Changing a minibinder against 8-oxo-dGTP diphosphatase

The target, 8-oxo-dGTP diphosphatase from Bacteroidota or possibly one domain of it: MKHYKVVAAVIEHEGAVLCTQKGEHNYPYLSYKYEFPGGKVEHGERDEDALIREIDEELALCIRVNRKIAVVNHQYPDFMITLTAFHCNSTSREVTLVEHLHAVWLPKEKLKTLAWAAADQPILQYL

The starting binder, 70 residues long: MREEVARAYVRAFREGGYEGVSAFRRRLLRENGRTAETIEIYRLMRRASRRYRRSRDGRSFAFYVREAFQ

Computed backbone of the complex, before any changes:
């Protein structure tokens, strides 16, 4: 079974957290789910540099990476994922939806109102 | 537009590396808006940069930009 190791950014700006929605996905259990944005760490790359790069590429957004806040191991029907989440700050809320369907900035107390991908759900308890 | 952007993207890398092309991608969106065309071009630029970064074949940044934009 495939095992993906990814980093995710919990991006805060002025008290709100960025939530991004996946579009239609080959795995139905991921389709239209919300996630904290991120991606795979490439060979020789530090986790923080991978986050900065992925968020720039996916959202055209500049971030600062502060600290690791959670590690989630999750088994989906078709693969396993280890998701390492970092608290980050951004300099603005302006995002470009290069790959995501939607984005919203929500205060922490409203995050649980969204339909999160299963691997991302546990991250909410650390916020 | 695509051919001119491709050439400018290569120049941005020559002048500023990965930071240069990151700034170029953001500037393209800022100056031209977020339209279907500019998002497609953004994706091509991202693809070129990713493939170059992952490559081990010694080919130039310009090669990967040309490949992505064809």
């Amino acid at each position: 079974m495939k095992h993906y190791k990814v980093v995710a950014a919990v991006i805060e700006h002025e008290g709100a957290v960025l939530c991004t929605q996946k579009g239609e996905h080959n795995y139905p259990y991921l389709s239209y789910k919300y996630e904290f944005p991120g991606g795979k760490v490439e060979h020789g790359e530090r986790d923080e540099d991978a986050l900065i790069r992925e968020i720039d590429e996916e959202l055209a957004l500049c971030i600062r990476v502060n600290r690791k806040i959670a590690v989630v191991n999750h088994q989906y029907p078709d693969f396993m994922i280890t998701l390492t989440a970092f608290h980050c700050n951004s300099t603005s809320r302006e995002v470009t939806l290069v790959e995501h369907l939607h984005a919203v900035w929500l205060p922490k107390e409203k995050l649980k109102t969204l339909a999160w991908a299963a691997a991302d759900q546990p991250i909410l308890q650390y916020l | 537009m695509r051919e001119e952007v491709a050439r400018a993207y290569v120049r941005a890398f020559r002048e500023g590396g990965y930071e240069g092309v990151s700034a170029f991608r953001r500037r393209l969106l800022r100056e031209n808006g977020r339209t279907a065309e500019t998002i497609e071009i953004y994706r091509l630029m991202r693809r070129a940069s990713r493939r170059y970064r992952r490559s081990r074949d010694g080919r130039s940044f310009a090669f990967y930009v040309r490949e992505a934009f064809q």

The site is rich in acidic side chains. On the target, Glu54, Asp56, Glu57 and Glu58 share a helix with Arg53, while loops supply Glu42, Ala60 and the stretch from Glu94 to Glu99. The binder's second helix meets target Asp56 through Ser22, Arg25 and Arg26, and its Leu29 and Arg34 rest on target Thr96. Its third helix presents Tyr42 and the arginines at 43, 46, 50, 53 and 54, so each chain has its own Arg53.

All structures and binding outcomes here are computed predictions, not measurements. Each variant is made from, and compared with, the parent sequence, meaning the best design so far.

1. Here is the prediction for arginine 53 to valine: binding is sharply down. In the parent, this third-helix arginine forms salt bridges with target Glu42 and Glu57, despite lying against the like-charged target Arg53. Valine is short and neutral, so losing those bridges probably outweighs any relief from repulsion. The variant has no reliable bound structure, and the parent stays.

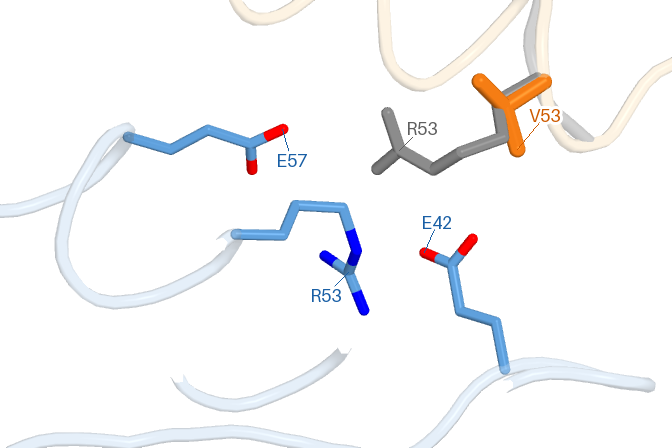
Arginine 53 to valine laid onto the parent's pose, with the old side chain gray, the new one orange, and target Glu42, Arg53 and Glu57 blue. Dashes in these pictures mark polar contacts in a single prediction; some don't hold up in repeat predictions, and the text doesn't count them.

2. Binding is assessed for arginine 26 to lysine, arginine 34 to glutamine and arginine 50 to tyrosine; the variant is predicted to bind far less strongly than the parent. Binder Arg26 originally pairs with target Asp56, Arg34 hydrogen-bonds to the backbone of target Val95, and Arg50 pairs with target Glu54 and Glu57. The new contacts are uncertain. Reduced positive charge may matter, but no single change can be blamed.

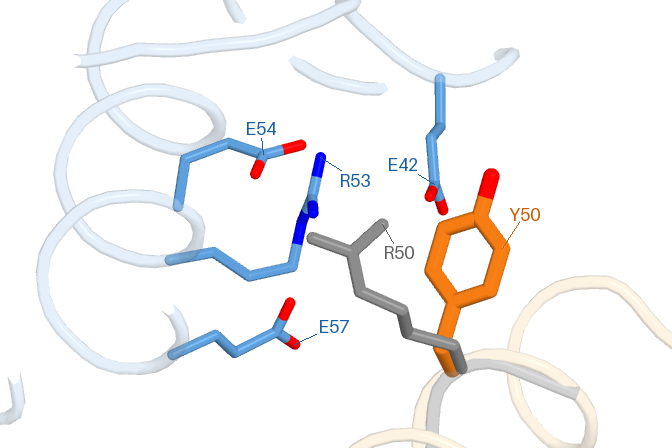
Arginine 50 to tyrosine on the parent's pose, with target Glu42, Arg53, Glu54 and Glu57.

3. Put simply, changing arginine 34 to lysine, arginine 43 to lysine and arginine 46 to glutamate is expected to make the binder stick much less tightly. The parent's Arg34 and Arg43 hydrogen-bond to the target backbone at Val95 and Val98, and its Arg46 pairs with target Glu99. Glutamate at 46 could turn attraction into repulsion, although the variant cannot be placed reliably enough to tell.

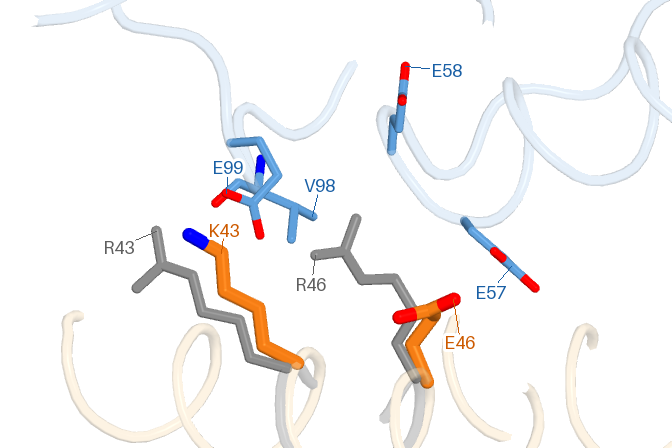
Arginine 46 to glutamate and arginine 43 to lysine on the parent's pose, with target Glu57, Glu58, Val98 and Glu99.

4. With arginine 54 to glutamate, predicted engagement of the target wanes. Binder Arg54, late in the third helix, lies against target Glu42 and forms a salt bridge with it. No dependable arrangement emerges for the variant, but setting one carboxylate opposite another is a likely cost.

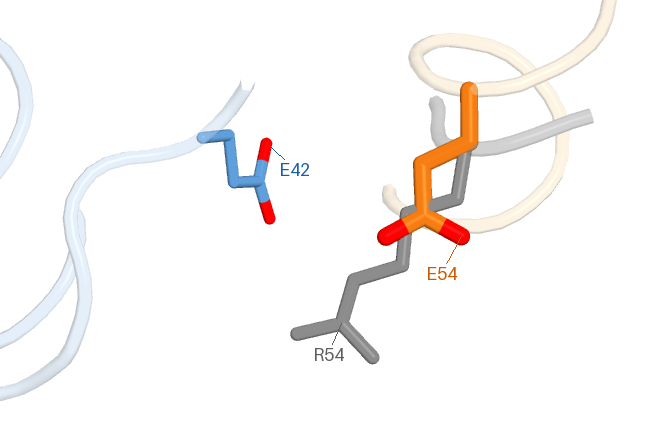
Arginine 54 to glutamate, with target Glu42.

5. Modeling suggests that, upon changing leucine 29 to isoleucine, the binder retains about the same affinity. Both side chains reach from the second helix to rest against target Thr96. They are equal in size and both nonpolar, so this contact appears to tolerate different branching. With no clear gain, the parent keeps leucine.

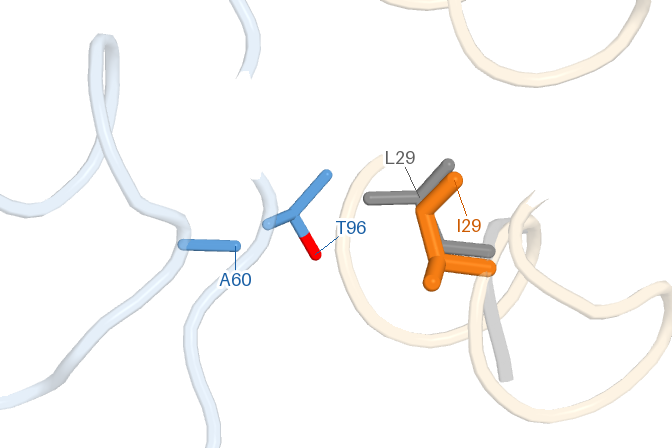
Leucine 29 to isoleucine, with target Ala60 and Thr96.

6. Once serine 22 to asparagine, arginine 26 to glutamate and leucine 29 to valine are introduced, the design is predicted to become a much weaker binder. In the parent's second helix, Ser22 hydrogen-bonds to target Asp56, Arg26 pairs with that same acid, and Leu29 touches target Thr96. Repulsion between the new glutamate and target Asp56 is plausible, but the changes come together and the variant's placement is unresolved.

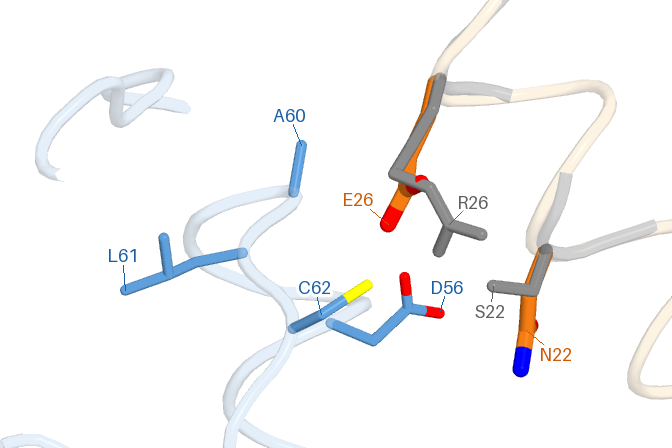
Arginine 26 to glutamate and serine 22 to asparagine on the parent's pose, with target Asp56, Ala60, Leu61 and Cys62.

7. The computed call for arginine 34 to leucine is that binding falls steeply. From the loop between the second and third helices, binder Arg34 leans on target Thr96 and hydrogen-bonds to the backbone of target Val95. Leucine's side chain can pack but cannot donate a hydrogen bond, which may explain why no convincing complex forms.

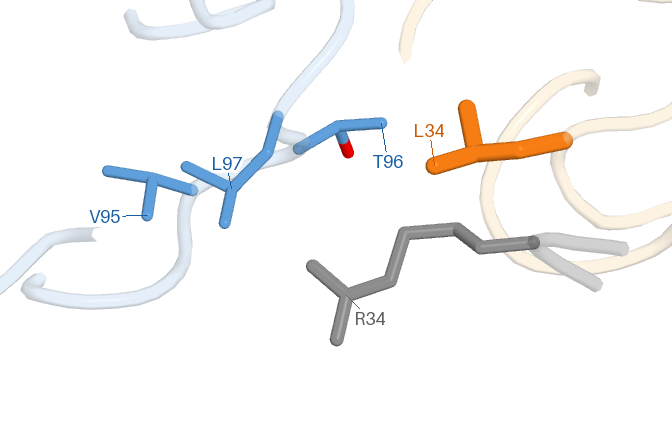
Arginine 34 to leucine, with target Val95, Thr96 and Leu97.

8. When arginine 53 to serine is assessed, the variant is predicted to bind far less strongly than the parent. Serine is polar, but lacks the reach and charge that let arginine pair with target Glu42 and Glu57, and the bound structure becomes uncertain. Read alongside valine, this suggests that polarity alone is not enough here.

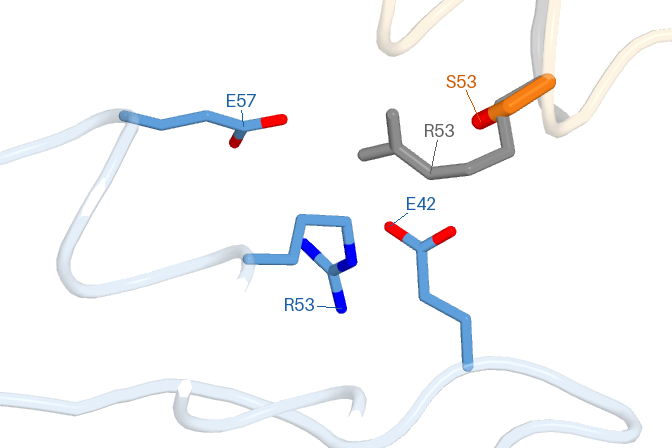
Arginine 53 to serine on the parent's pose, with target Glu42, Arg53 and Glu57.

9. In short, changing arginine 26 to valine, arginine 43 to histidine and arginine 53 to glutamine greatly loosens the binder's predicted grip. These arginines engage target Asp56, the target Val98 backbone, and target Glu42 and Glu57, respectively. Their replacements are shorter and largely uncharged, with no trustworthy contacts to inspect. The result fits the earlier losses at position 53 without isolating any change.

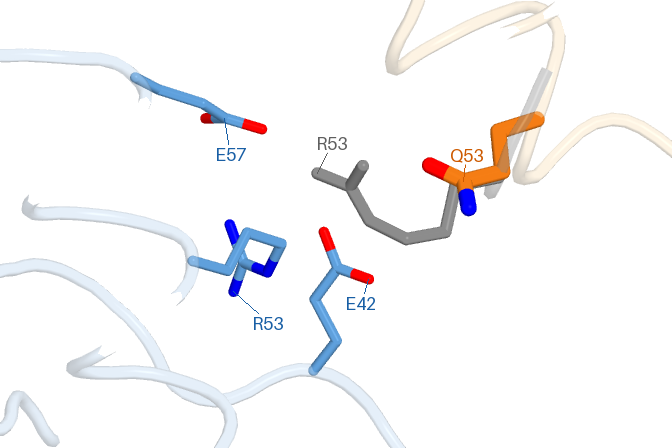
Arginine 53 to glutamine, with target Glu42, Arg53 and Glu57.

10. With isoleucine 39 to threonine, arginine 46 to serine and arginine 53 to glutamate, modeled engagement drops sharply. In the third helix, binder Ile39 only grazes target Thr96, whereas Arg46 pairs with target Glu99 and Arg53 with target Glu42 and Glu57. The variant has no settled placement, but removing one charge and reversing another seems the likelier source of harm.

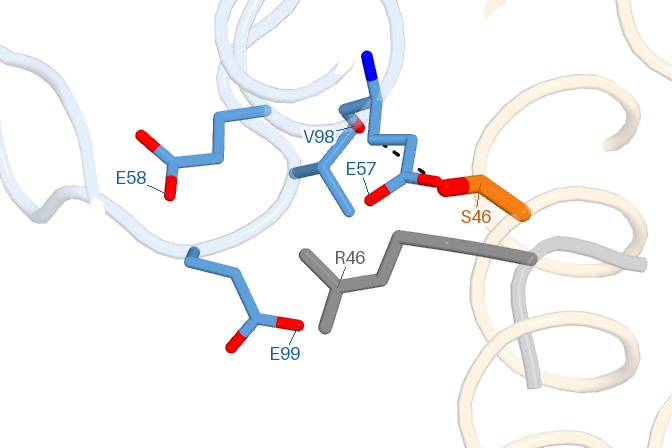
Arginine 46 to serine, with target Glu57, Glu58, Val98 and Glu99.

11. Modeling suggests that, upon changing isoleucine 39 to valine, arginine 50 to methionine and arginine 54 to asparagine, the binder loses much of its affinity. The parent's Ile39 is peripheral, but its Arg50 pairs with target Glu54 and Glu57, and its Arg54 with target Glu42. Neutral replacements cannot form salt bridges, a possible cause that the poorly defined complex cannot confirm.

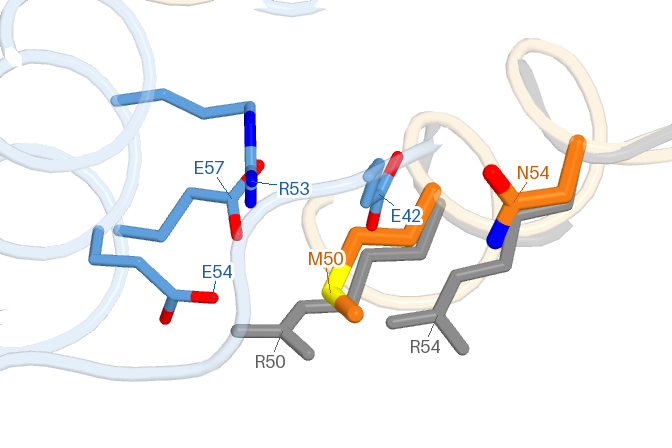
Arginine 50 to methionine and arginine 54 to asparagine on the parent's pose, with target Glu42, Arg53, Glu54 and Glu57.

12. Once leucine 29 to valine, arginine 54 to proline and arginine 56 to glutamate are in place, the design is expected to be a far weaker binder. Binder Leu29 touches target Thr96 and Arg54 pairs with target Glu42, while the binder's loop residue Arg56 has no lasting contact. Proline removes a charge and may disturb the helix, since it lacks a backbone amide hydrogen. With no reliable pose, each change's share is unknown.

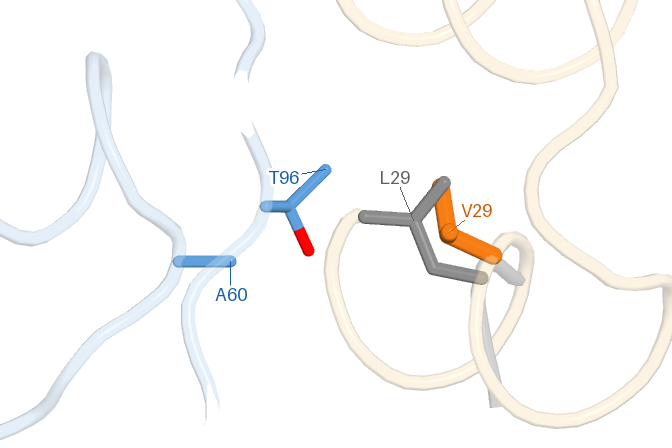
Leucine 29 to valine on the parent's pose, with target Ala60 and Thr96.

13. Here is the prediction for arginine 50 to lysine: binding is roughly flat. Binder Arg50 forms salt bridges with target Glu54 and Glu57 but also sits near the positive target Arg53. Lysine holds no consistent contact. Perhaps lost attraction and relieved repulsion offset each other, or a nearby positive charge suffices. The parent keeps arginine.

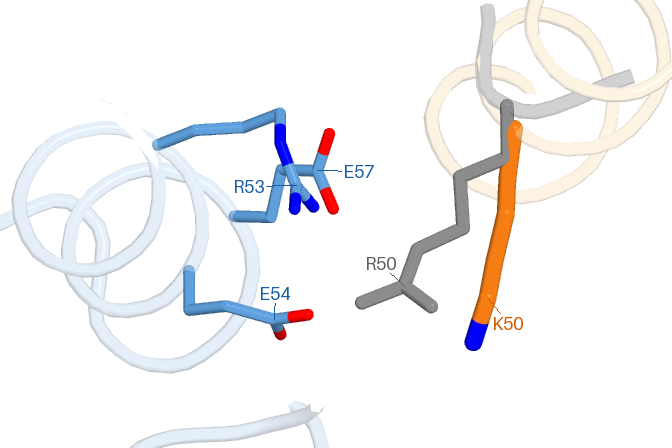
Arginine 50 to lysine, with target Arg53, Glu54 and Glu57.

14. Binding is assessed for arginine 34 to lysine; the variant is predicted to bind far more strongly than the parent. Lysine preserves the hydrogen bond to the target Val95 backbone and the packing against target Thr96, and adds a salt bridge with target Glu94, the probable source of the gain. Variant 3 includes this same change, so its loss likely stems from the accompanying ones. The Lys34 variant becomes the parent sequence.

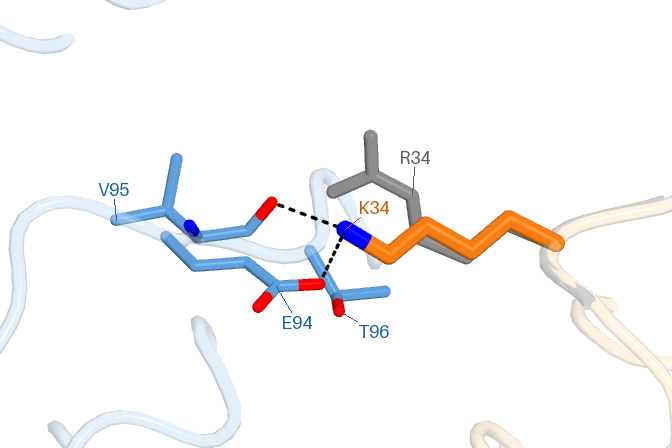
Arginine 34 to lysine, with target Glu94, Val95 and Thr96.

15. Put simply, changing arginine 2 to lysine, arginine 14 to glutamate and arginine 47 to aspartate is expected to make the binder stick much more tightly. Positions 2 and 14 lie in the first helix and 47 in the third, and none keeps contact with the target before or after. Elsewhere, binder Arg43 gains a salt bridge with target Glu99, and binder Arg50 gains one with target Glu58. Binder Arg46 gains packing against target Glu99 but loses a bridge to target Glu57. Less crowding of positive charge may let these arginines settle differently, though the contacts do not show which change matters. All three are carried forward.

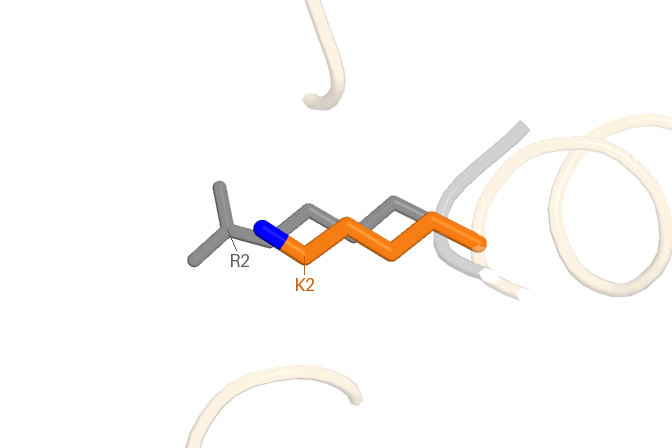
Arginine 2 to lysine, with no target residue near enough to draw.

16. With arginine 26 to glutamate, lysine 34 to asparagine and tyrosine 42 to phenylalanine, predicted engagement fades greatly. Binder Glu26 gives up arginine's contacts with target Asp56 and Ala60. Binder Asn34 still bonds to target Val95 but loses target Glu94. Binder Phe42 rests on target Thr96 and Val98, without the hydroxyl to hydrogen-bond to the target Asp56 backbone. Other contacts shift too: binder Tyr18 meets target Arg53 and binder Arg25 engages target Asp56 more fully, while the binder's Leu29, Arg43 and Arg50 give up interactions. The lost polar contacts probably dominate, and the parent stays.

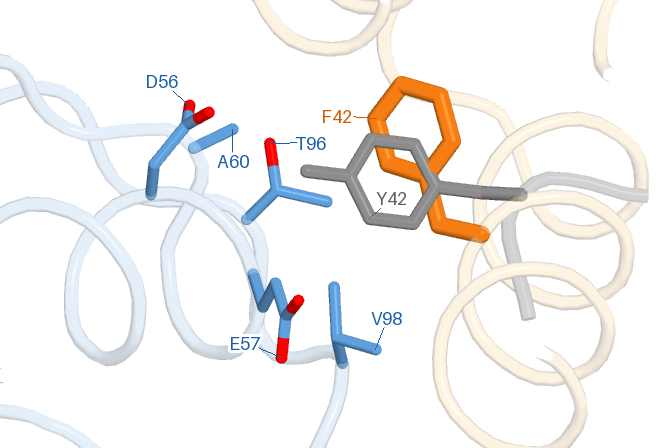
Tyrosine 42 to phenylalanine, with target Asp56, Glu57, Ala60, Thr96 and Val98.

17. Modeling suggests that, upon changing tyrosine 42 to lysine, the binder loses a great deal of affinity. Binder Tyr42 sets its ring against target Ala60 and Val98 and hydrogen-bonds to the target Asp56 backbone. The variant cannot be positioned with confidence. A flexible, charged side chain probably suits this nonpolar patch poorly, even within an acidic site, and tyrosine is retained.

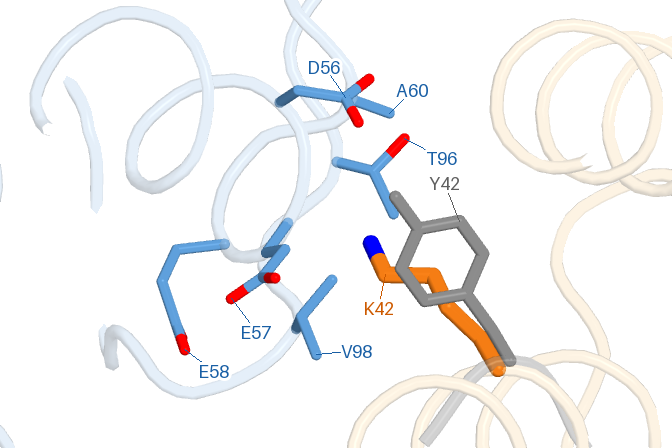
Tyrosine 42 to lysine on the parent's pose, with target Asp56, Glu57, Glu58, Ala60, Thr96 and Val98.

The best design overall is variant 15: MKEEVARAYVRAFEEGGYEGVSAFRRRLLRENGKTAETIEIYRLMRDASRRYRRSRDGRSFAFYVREAFQ

It differs from the start at Lys2, Glu14, Lys34 and Asp47. Its interface is modeled with confidence, and its predicted binding is far stronger than that of the starting binder.

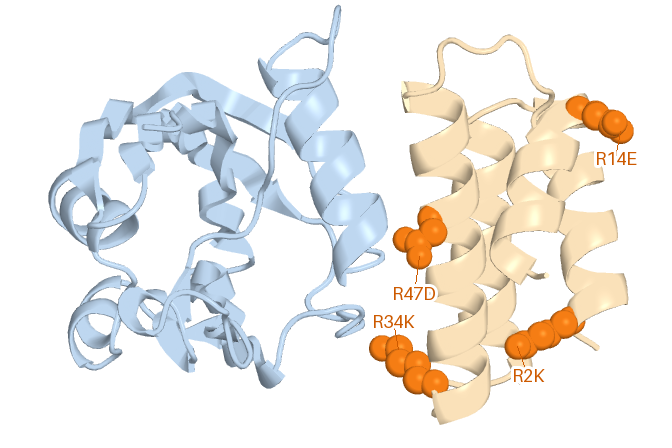
The whole final complex, with the target pale blue, the binder pale orange and the side chains that differ from the start as orange spheres.

Against this target, the predictions favor long, positive side chains placed opposite particular acids. The clearest cases on the binder are Lys34, which reaches target Glu94 while bonding to the neighboring backbone, Arg53 facing target Glu42 and Glu57, and Arg54 facing target Glu42. They also favor binder Tyr42, with its ring on target Ala60 and Val98 and its hydroxyl available to the target backbone.

The best design keeps its Ser22, Arg25 and Arg26 around target Asp56, and its Arg43 and Arg46 beside target Glu99, although none is tested alone. Binder position 29 accepts leucine or isoleucine, and position 50 arginine or lysine. The predictions disfavor small neutral residues at 53, an acid at 54, leucine at 34 and lysine at 42. Where charge sits appears to matter more than its total, since the favored design gains acidic residues outside the direct contacts while keeping its binding face positive.